The binder covers a largely hydrophobic surface on a DUF2922 domain-containing protein from Clostridium, where one face of a helix lies beside a strand and neighbouring loops. It is an antibody Fv, and each design adds mutations to the best version so far, called the baseline. All structures and outcomes here come from computer prediction, with nothing measured in the lab.

Target sequence: MESKVLVMTFKNEQGKKVNVRLGNVKEGLTDAQVANAMDVVLSSNILLTTGGDIAAKEDAQIVTTNTSPFTVK

Starting antibody: VH: QVQLVQSGAEVKKPGSSVKVSCKASGGIFSNFAISWVRQAPGQGLEWMGGILILLGSTNYAQKFQGRVTITADESTSTAYMELSSLRSEDTAVYYCARTYGSDDPPQLFFSHGLGIWGQGTTVTVSS VL: QSALTQPASVSASPGQSITISCTGTSSDVRRLNYASWYQQHPGKAPKLLIFDFSKRPSGVSHRFSGSKSGNTASLTISGLQAEDEADYYCSSRASFKTMVFGTGTKVTVL

The predicted pose of the binder on its target:
């Protein structure tokens, strides 16, 4: 089955990458919608990391996984 | 200013499904974070799950994973919660609620407090 | 799974102050990382009283205050009035993307 996950990548105050994953995202997300979502995450105190608060946006992408099972019985 | 109005009471048989609607007026619906919360008679509040409408992203409490489906229709400003394989313990009042605060910029968190509540929908499951 | 524990009931006379505790008791809520408080009268939807531990939404009386100490959040109702007789719930994150409600506290005004 196909699944779509939005992966938003940030850097924390120590420069380490932090991924935030949102599952079940809809089709047709625009750059503006994703950028707005990342800005909300960046301004939030909700994420705790070992390297401090989220400090900068880095990257975003959709990761699509398609599972095709084999019949092995 | 933002209001949430839910569909009417339902009486259901065990094994069936129920779908409750939650229509919003006011605000920027596509920016809402909508939660569903239930309360069995004489019991406490129980968070079932929610939807981040901008992204279409859903999250469910573990207890309801596999039985609950939350959706939204942006053209009608309506969120839905469907609970399948109903049992008598699913008898409860079901609430929709929106996260507190501004809806511009978009809301991405359920846990910031539920500031706007629907009136509740009583679902009774009896054999 | 996740639990936030509250006292089952608290009672006091009009004009007194009461405090309701909310303590994380499971592995998922080992460190209380957010708290909100709700008031619910019989037959009514809950009403948000406090968010982010201590902040009041617009229109909520200053008689309601919130605080945090360690893994415990507290709601204080000062100058207790008859209309404060209701059920009170705390909530917090169960995980990054989910939330949980406390067990609830019935407040009785004597």
């Amino acid at each position: 089955m196909e699944s779509k996950v939005l992966v938003m990548t940030f850097k924390n105050e120590q420069g380490k990458k932090v991924n935030v994953r949102l599952g079940n995202v809809k089709e047709g997300l625009t750059d503006a919608q994703v950028a707005n979502a990342m800005d909300v995450v960046l301004s939030s105190n909700i994420l705790l990391t070992t390297g401090g608060d989220i400090a900068a946006k880095e990257d975003a992408q959709i990761v699509t996984t398609n599972t095709s099972p084999f019949t092995v019985k | 200013q933002v209001q949430l109005v839910q569909s009417g009471a339902e009486v259901k048989k065990p094994g069936s499904s129920v779908k409750v609607s939650c229509k919003a007026s006011g605000g920027i619906f596509s920016n809402f974070a909508i939660s569903w919360v239930r309360q069995a008679p004489g019991q406490g509040l129980e968070w079932m799950g929610g939807i981040l409408i901008l992204l279409g992203s859903t999250n469910y409490a573990q207890k309801f994973q596999g039985r609950v489906t939350i959706t939204a229709d942006e053209s009608t400003s309506t969120a839905y919660m469907e609970l399948s394989s109903l049992r008598s313990e699913d008898t409860a009042v079901y609430y929709c609620a929106r996260t507190y605060g501004s809806d511009d910029p978009p809301q991405l968190f359920f846990s910031h407090g539920l500031g706007i509540w629907g009136q509740g929908t009583t679902v009774t499951v009896s054999s | 799974q996740s639990a936030l524990t509250q006292p089952a009931s608290v009672s006091a006379s009009p004009g007194q102050s009461i405090t309701i505790s909310c303590t994380g008791t499971s592995s998922d809520v080992r460190r209380l990382n957010y708290a909100s408080w709700y008031q619910q009268h019989p037959g009514k939807a809950p009403k948000l009283l406090i968010f982010d531990f201590s902040k009041r939404p617009s229109g909520v009386s200053h008689r309601f205050s919130g605080s945090k100490s360690g893994n415990t959040a507290s709601l204080t109702i000062s100058g207790l009035q008859a209309e404060d007789e209701a059920d009170y719930y705390c909530s917090s994150r169960a995980s990054f993307k989910t939330m949980v409600f406390g067990t609830g506290t019935k407040v009785t005004v004597l």

Residues are numbered sequentially along each chain. At the start, heavy-chain CDR-H2 follows the target from Leu22 to Lys26 and reaches the helix, while CDR-H3 covers Asn36 to Ile46. Light-chain CDR-L3 meets the target's strand and its loop residues Ile46 and Leu47.

## Design 1: heavy-chain L55K, light-chain K97E

Heavy-chain Leu55 nestles among target Leu6, Leu29 and Ala37 and shares a backbone hydrogen bond with Lys26. Light-chain Lys97 touches target Leu22 and hydrogen-bonds to the Arg21 backbone.

With L55K and K97E together, the modelled interface deteriorates sharply, and the antibody can no longer be placed reliably. Burying a lysine in a hydrophobic pocket is a plausible cause, though the light-chain charge reversal may contribute.

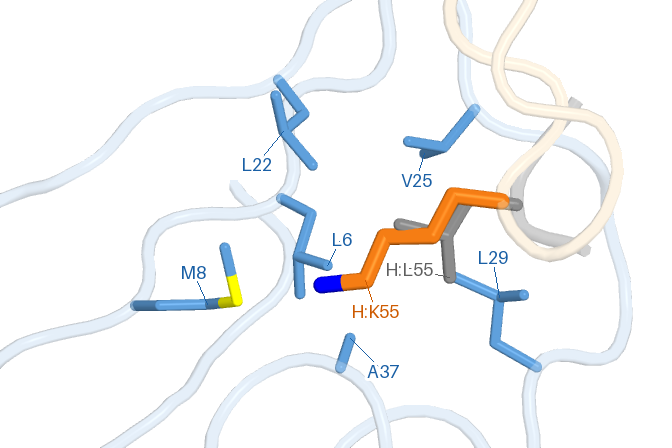
Heavy-chain L55K overlaid on the baseline pose, with the old side chain gray, the new one orange, and target residues including Leu6, Leu29 and Ala37 blue. Only one of the repeated predictions is pictured each time, with dashes for its possible hydrogen bonds; some don't hold up in repeat predictions, and the text doesn't count them.

## Design 2: heavy-chain G56L and T58S

G56L adds bulk where glycine grazes target Asn24, Val25 and Lys26, while T58S trims a threonine that hydrogen-bonds to Asn24.

The predicted effect is negative, and no dependable pose emerges. Leucine may crowd the turn, or serine may hold the hydrogen bond less steadily.

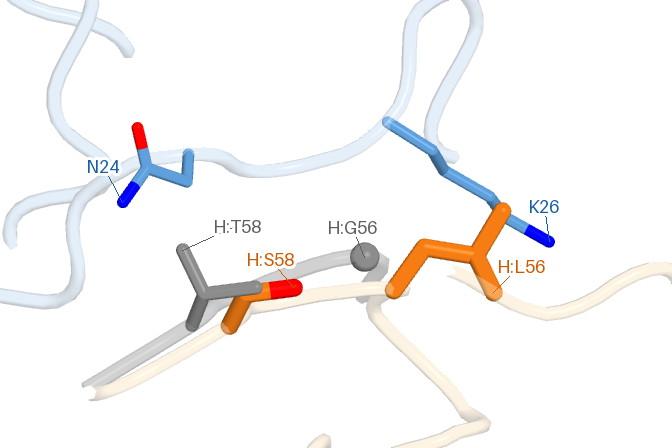
Heavy-chain G56L and T58S beside target Asn24 and Lys26.

## Design 3: light-chain L32I

L32I moves the branch point of a CDR-L1 side chain that has no consistent contact with the target.

The predicted effect is neutral, so the baseline stays. Light-chain Tyr34 picks up a contact with target Ile46, but isoleucine itself remains off the interface, which may be why the swap matters little.

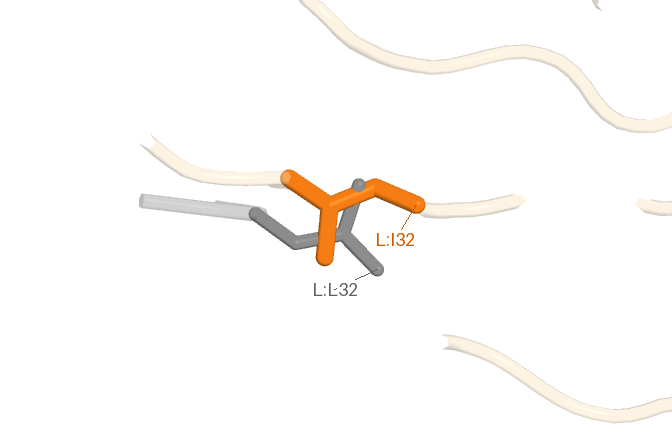
Light-chain L32I, with the old binder overlaid on the new pose and no target residue close enough to draw.

## Design 4: heavy-chain L54G, light-chain R93I

Heavy-chain Leu54 rests against target Gln33, and its backbone hydrogen-bonds to Lys26. Light-chain Arg93 has no regular partner on the target.

The modelled interface improves, and both mutations enter the baseline. Gly54 keeps the backbone bond but gives up the packing, and Ile93 makes no lasting contact. The contacts do not explain the gain, and neither mutation can be credited alone.

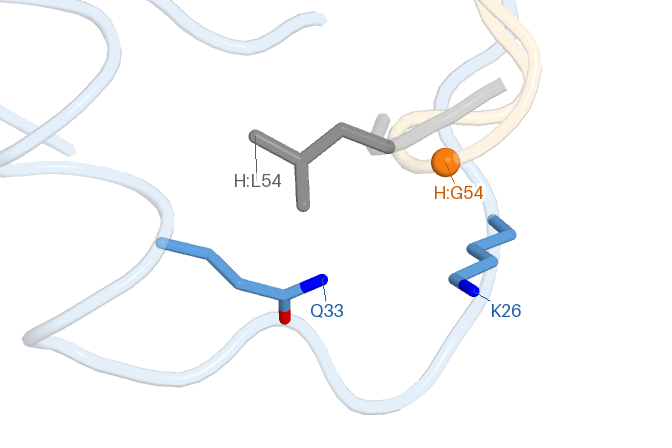
Heavy-chain L54G next to target Lys26 and Gln33.

## Design 5: light-chain K97R

In this baseline, Lys97 lies against target Leu22. K97R keeps the positive charge but spreads it over a broader group.

The modelled interface is essentially unchanged, and lysine stays. Arginine only brushes target Arg21, Leu22 and Gly23, apparently finding no partner for its extra hydrogen-bond donors.

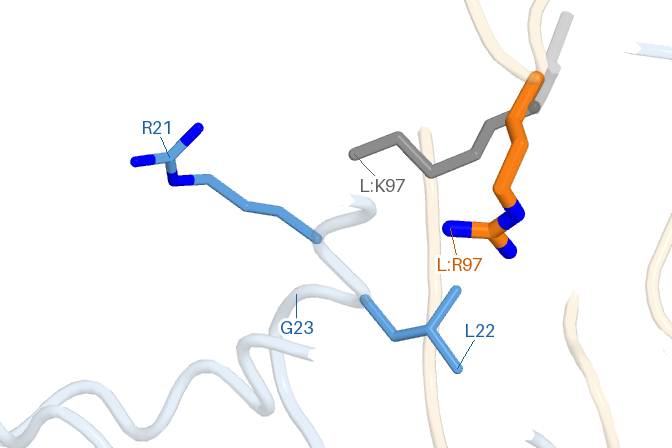
Light-chain K97R alongside target Arg21, Leu22 and Gly23.

## Design 6: heavy-chain L55V and P106L

L55V shortens the leucine that touches target Leu29 and pairs its backbone with Lys26. P106L replaces a CDR-H3 proline that skims target Asn36 and Val40.

The predicted effect is strongly negative, leaving the pose too uncertain to read contacts from. Valine may underfill the pocket, and losing proline may loosen CDR-H3, but this pair cannot separate those possibilities.

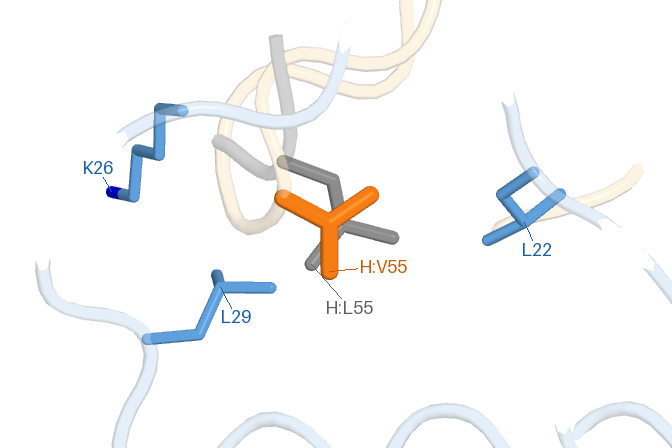
Heavy-chain L55V near target Leu22, Lys26 and Leu29.

## Design 7: heavy-chain L52W and F109Y

Both mutations enlarge an interface residue: Leu52 sits on target Leu22, and Phe109 on target Ile46.

The modelled interface deteriorates, and the pair is dropped. Trp52 still meets Leu22, while Tyr109 reaches target Val40 and Ser44 as well as Ile46. Heavy-chain Leu55 gains target Ala37, but heavy-chain Pro105 loses Val40. The added bulk may shift how the loops sit, so wider contact need not mean a better fit.

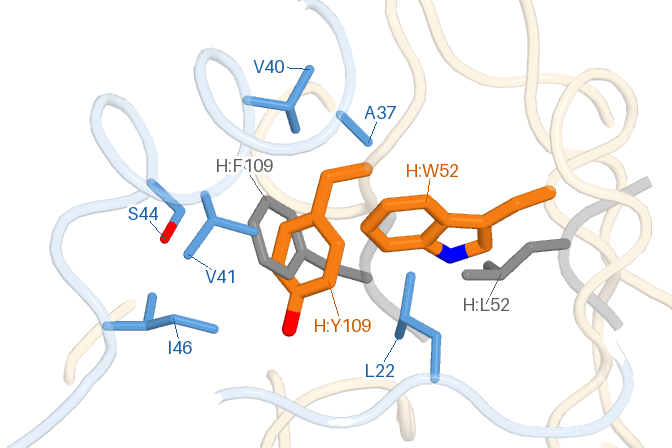
Heavy-chain L52W and F109Y with target residues including Leu22, Val40, Ser44 and Ile46.

## Design 8: light-chain K97F

K97F puts an aromatic ring in place of the lysine that touches target Leu22.

This makes no appreciable difference to the prediction, and the baseline holds. Phenylalanine finds hydrophobic partners in target Val20 and Val41, while heavy-chain Pro105 comes off target Val40. The gains and losses may cancel.

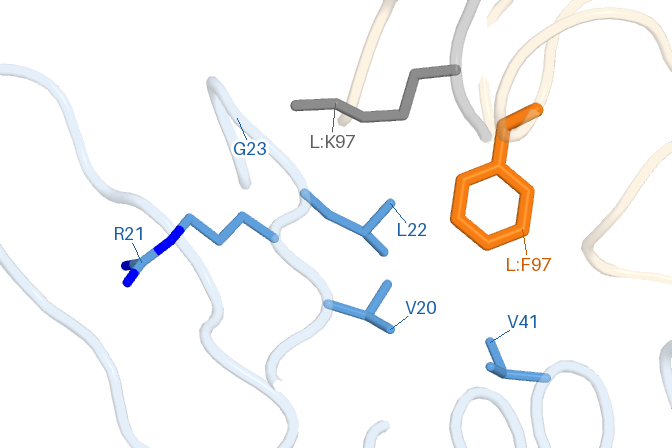
Light-chain K97F with target Val20 through Gly23 and Val41.

## Design 9: heavy-chain S111H, light-chain R31Y

Rings replace heavy-chain Ser111, which only just reaches target Ile46, and light-chain Arg31, which makes no persistent contact.

The predicted effect is neutral, and neither is adopted. His111 hydrogen-bonds to target Ser44 and presses against it and Ile46, while Tyr31 stays unengaged. Other binder residues gain contacts with target Ala37, Val41 and Ser44, though heavy-chain Pro105 loses Val40. Why the additions bring no benefit is unclear.

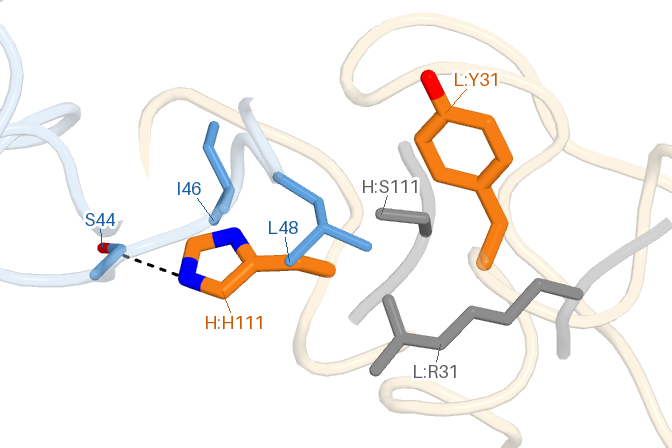
Heavy-chain S111H and light-chain R31Y near target Ser44, Ile46 and Leu48.

## Design 10: heavy-chain P106N

P106N exchanges the rigid proline, in light contact with target Asn36 and Val40, for a flexible polar residue.

The modelled interface deteriorates severely, and no trustworthy pose remains. Such a large loss from so faint a contact suggests that this position helps shape CDR-H3, or that a polar amide sits poorly beside Val40.

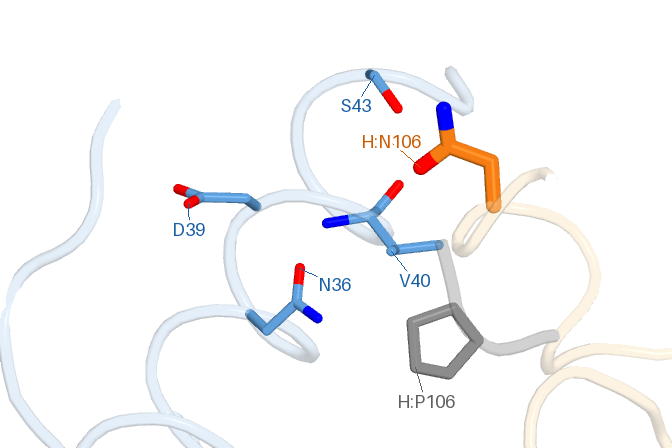
Heavy-chain P106N overlaid on the baseline pose, near target Asn36, Asp39, Val40 and Ser43.

## Design 11: heavy-chain P106Y, light-chain Y34F

P106Y puts a large ring where proline skims target Asn36 and Val40. Y34F removes the hydroxyl from a light-chain tyrosine resting on target Ile46.

Together they have a negative predicted effect. Tyr106 settles on Val40 and Phe34 keeps Ile46, but heavy-chain Leu108 loses target Ala37. The ring may push CDR-H3 out of position, although the missing hydroxyl could also matter.

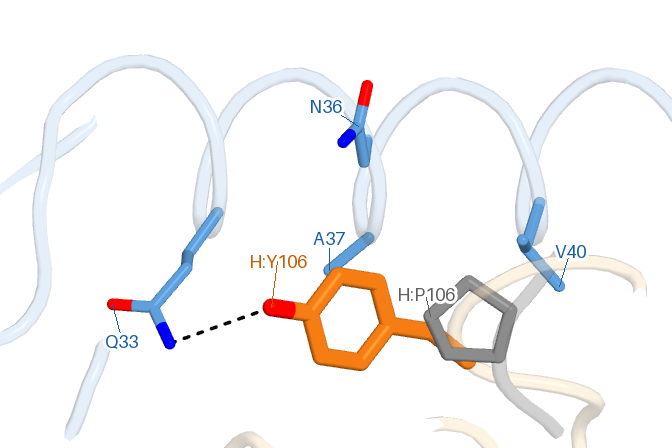
Heavy-chain P106Y facing target Gln33, Asn36, Ala37 and Val40.

## Design 12: light-chain K97Q

K97Q turns the lysine lying on target Leu22 into an uncharged polar residue.

The predicted effect is positive, making this the baseline. Glutamine keeps the Leu22 contact, and light-chain Ile93 now meets target Ile46. Removing a positive charge near target Arg21 may help, but phenylalanine also removes it without benefit, so glutamine's shape or polarity probably counts too.

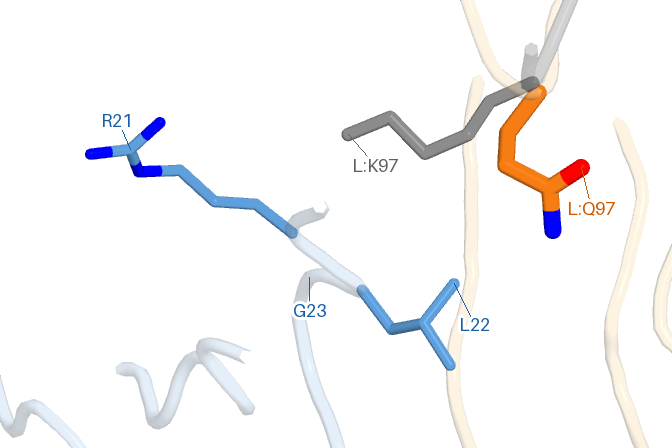
Light-chain K97Q beside target Arg21, Leu22 and Gly23.

## Design 13: heavy-chain L55Y, light-chain L32I

L55Y enlarges the heavy-chain residue that touches target Leu29 and shares a backbone hydrogen bond with Lys26. Light-chain Leu32 is still off the interface.

The modelled interface improves, and both mutations carry forward. Tyr55 retains the backbone bond, fits against target Leu22, Leu29, Gln33 and Ala37, and hydrogen-bonds to the Gln33 backbone. In the light chain, Ile32 makes no regular contact, Tyr34 gains a hydrogen bond to the target's Ile46 backbone, and Ile93 and Gln97 lose their packing.

Since L32I alone is neutral on the starting antibody, tyrosine is the likelier source of the gain. Its ring can fill the pocket while its hydroxyl finds a polar partner.

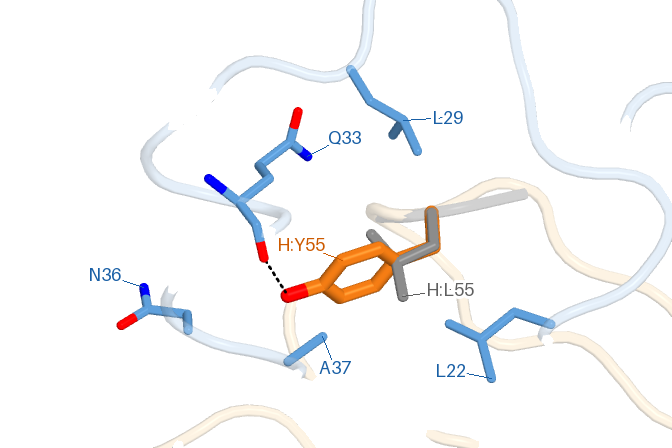
Heavy-chain L55Y among target Leu22, Leu29, Gln33, Asn36 and Ala37.

## Design 14: heavy-chain P106V, light-chain R31Y and Y34V

Heavy-chain Pro106 now grazes only target Val40. In the light chain, Arg31 has no stable contact, while Tyr34 leans on target Ile46 and hydrogen-bonds to its backbone.

For the combination, the predicted effect is positive, and all three join the baseline. Heavy-chain Val106 and Pro105 both meet target Asn36. Light-chain Tyr31 reaches target Leu47, and Val34 stays on Ile46 without the hydrogen bond.

Compact, branched valine may preserve some of proline's restraint on CDR-H3. Tyr31 finds no contact in design 9, so the smaller residue at 34 may help it approach, but the individual contributions are unresolved.

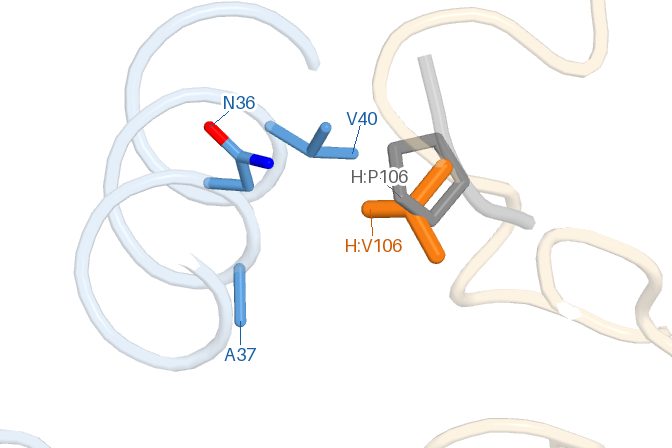
Heavy-chain P106V beside target Asn36, Ala37 and Val40.

## Design 15: heavy-chain S111Q

S111Q lengthens a serine that has no consistent target contact in this baseline.

The modelled interface holds level, so serine stays. Glutamine reaches target Val40 while heavy-chain Phe109 loses target Ser44, which may be an even trade.

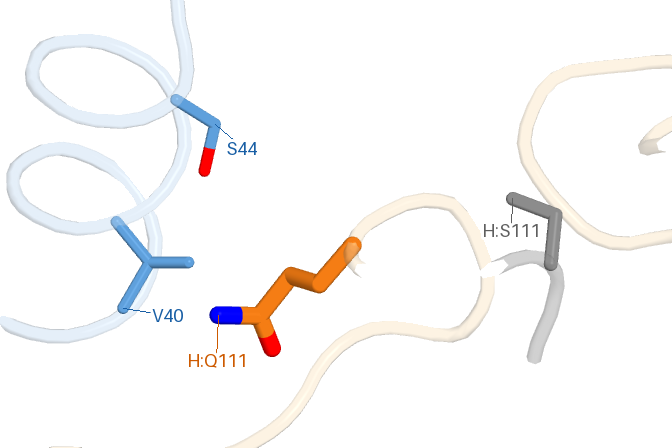
Heavy-chain S111Q near target Val40 and Ser44, with the old binder overlaid on the new pose.

## What this target wants from a binder

Design 14 is the best overall, with a confidently predicted interface that is far better than the starting one. It carries heavy-chain L54G, L55Y and P106V, and light-chain R31Y, L32I, Y34V, R93I and K97Q.

Final antibody: VH: QVQLVQSGAEVKKPGSSVKVSCKASGGIFSNFAISWVRQAPGQGLEWMGGILIGYGSTNYAQKFQGRVTITADESTSTAYMELSSLRSEDTAVYYCARTYGSDDPVQLFFSHGLGIWGQGTTVTVSS VL: QSALTQPASVSASPGQSITISCTGTSSDVRYINVASWYQQHPGKAPKLLIFDFSKRPSGVSHRFSGSKSGNTASLTISGLQAEDEADYYCSSIASFQTMVFGTGTKVTVL

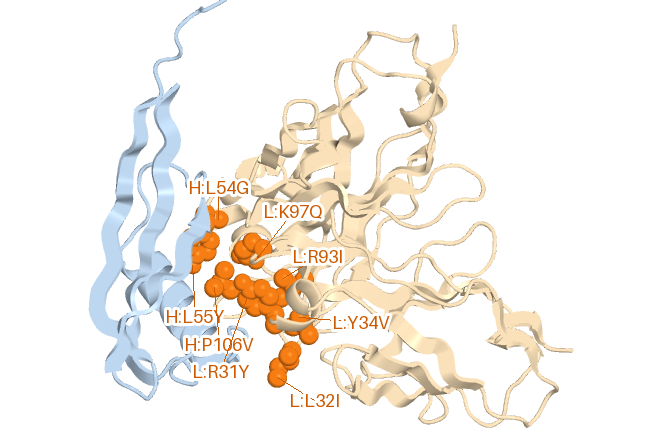
The whole final complex, with the target pale blue, the binder pale orange, and side chains that differ from the start as orange spheres.

The predictions favor hydrophobic packing bordered by hydrogen bonds, many of them to backbone. Heavy-chain Tyr55 supplies both in the pocket formed by target Leu29, Gln33 and Ala37, while heavy-chain Leu52 covers target Leu22. Heavy-chain Gly54, Ser57 and Thr58 hydrogen-bond to target Lys26, Gly23 and Asn24 respectively, and heavy-chain Glu74 forms a salt bridge with Lys26.

Along the target's helix, the models prefer nonpolar heavy-chain residues: Pro105, Leu108, Phe109 and a compact valine or proline at 106. Light-chain Tyr31, Val34, Ile93 and Phe96 give aromatic and aliphatic cover to target Val20, Ile46 and Leu47. Glutamine does best of the residues tried at light-chain 97, despite having no steady contact in the final model.

The clearest thing to avoid is asparagine at heavy-chain 106. Designs with lysine or valine at heavy-chain 55, or more bulk at heavy-chain 52, 56 or 109, also fare poorly, as do those with leucine or tyrosine at 106, though each includes another mutation. Enlarging heavy-chain 111 adds contacts with no predicted benefit, suggesting that this surface rewards a close fit more than extra contact.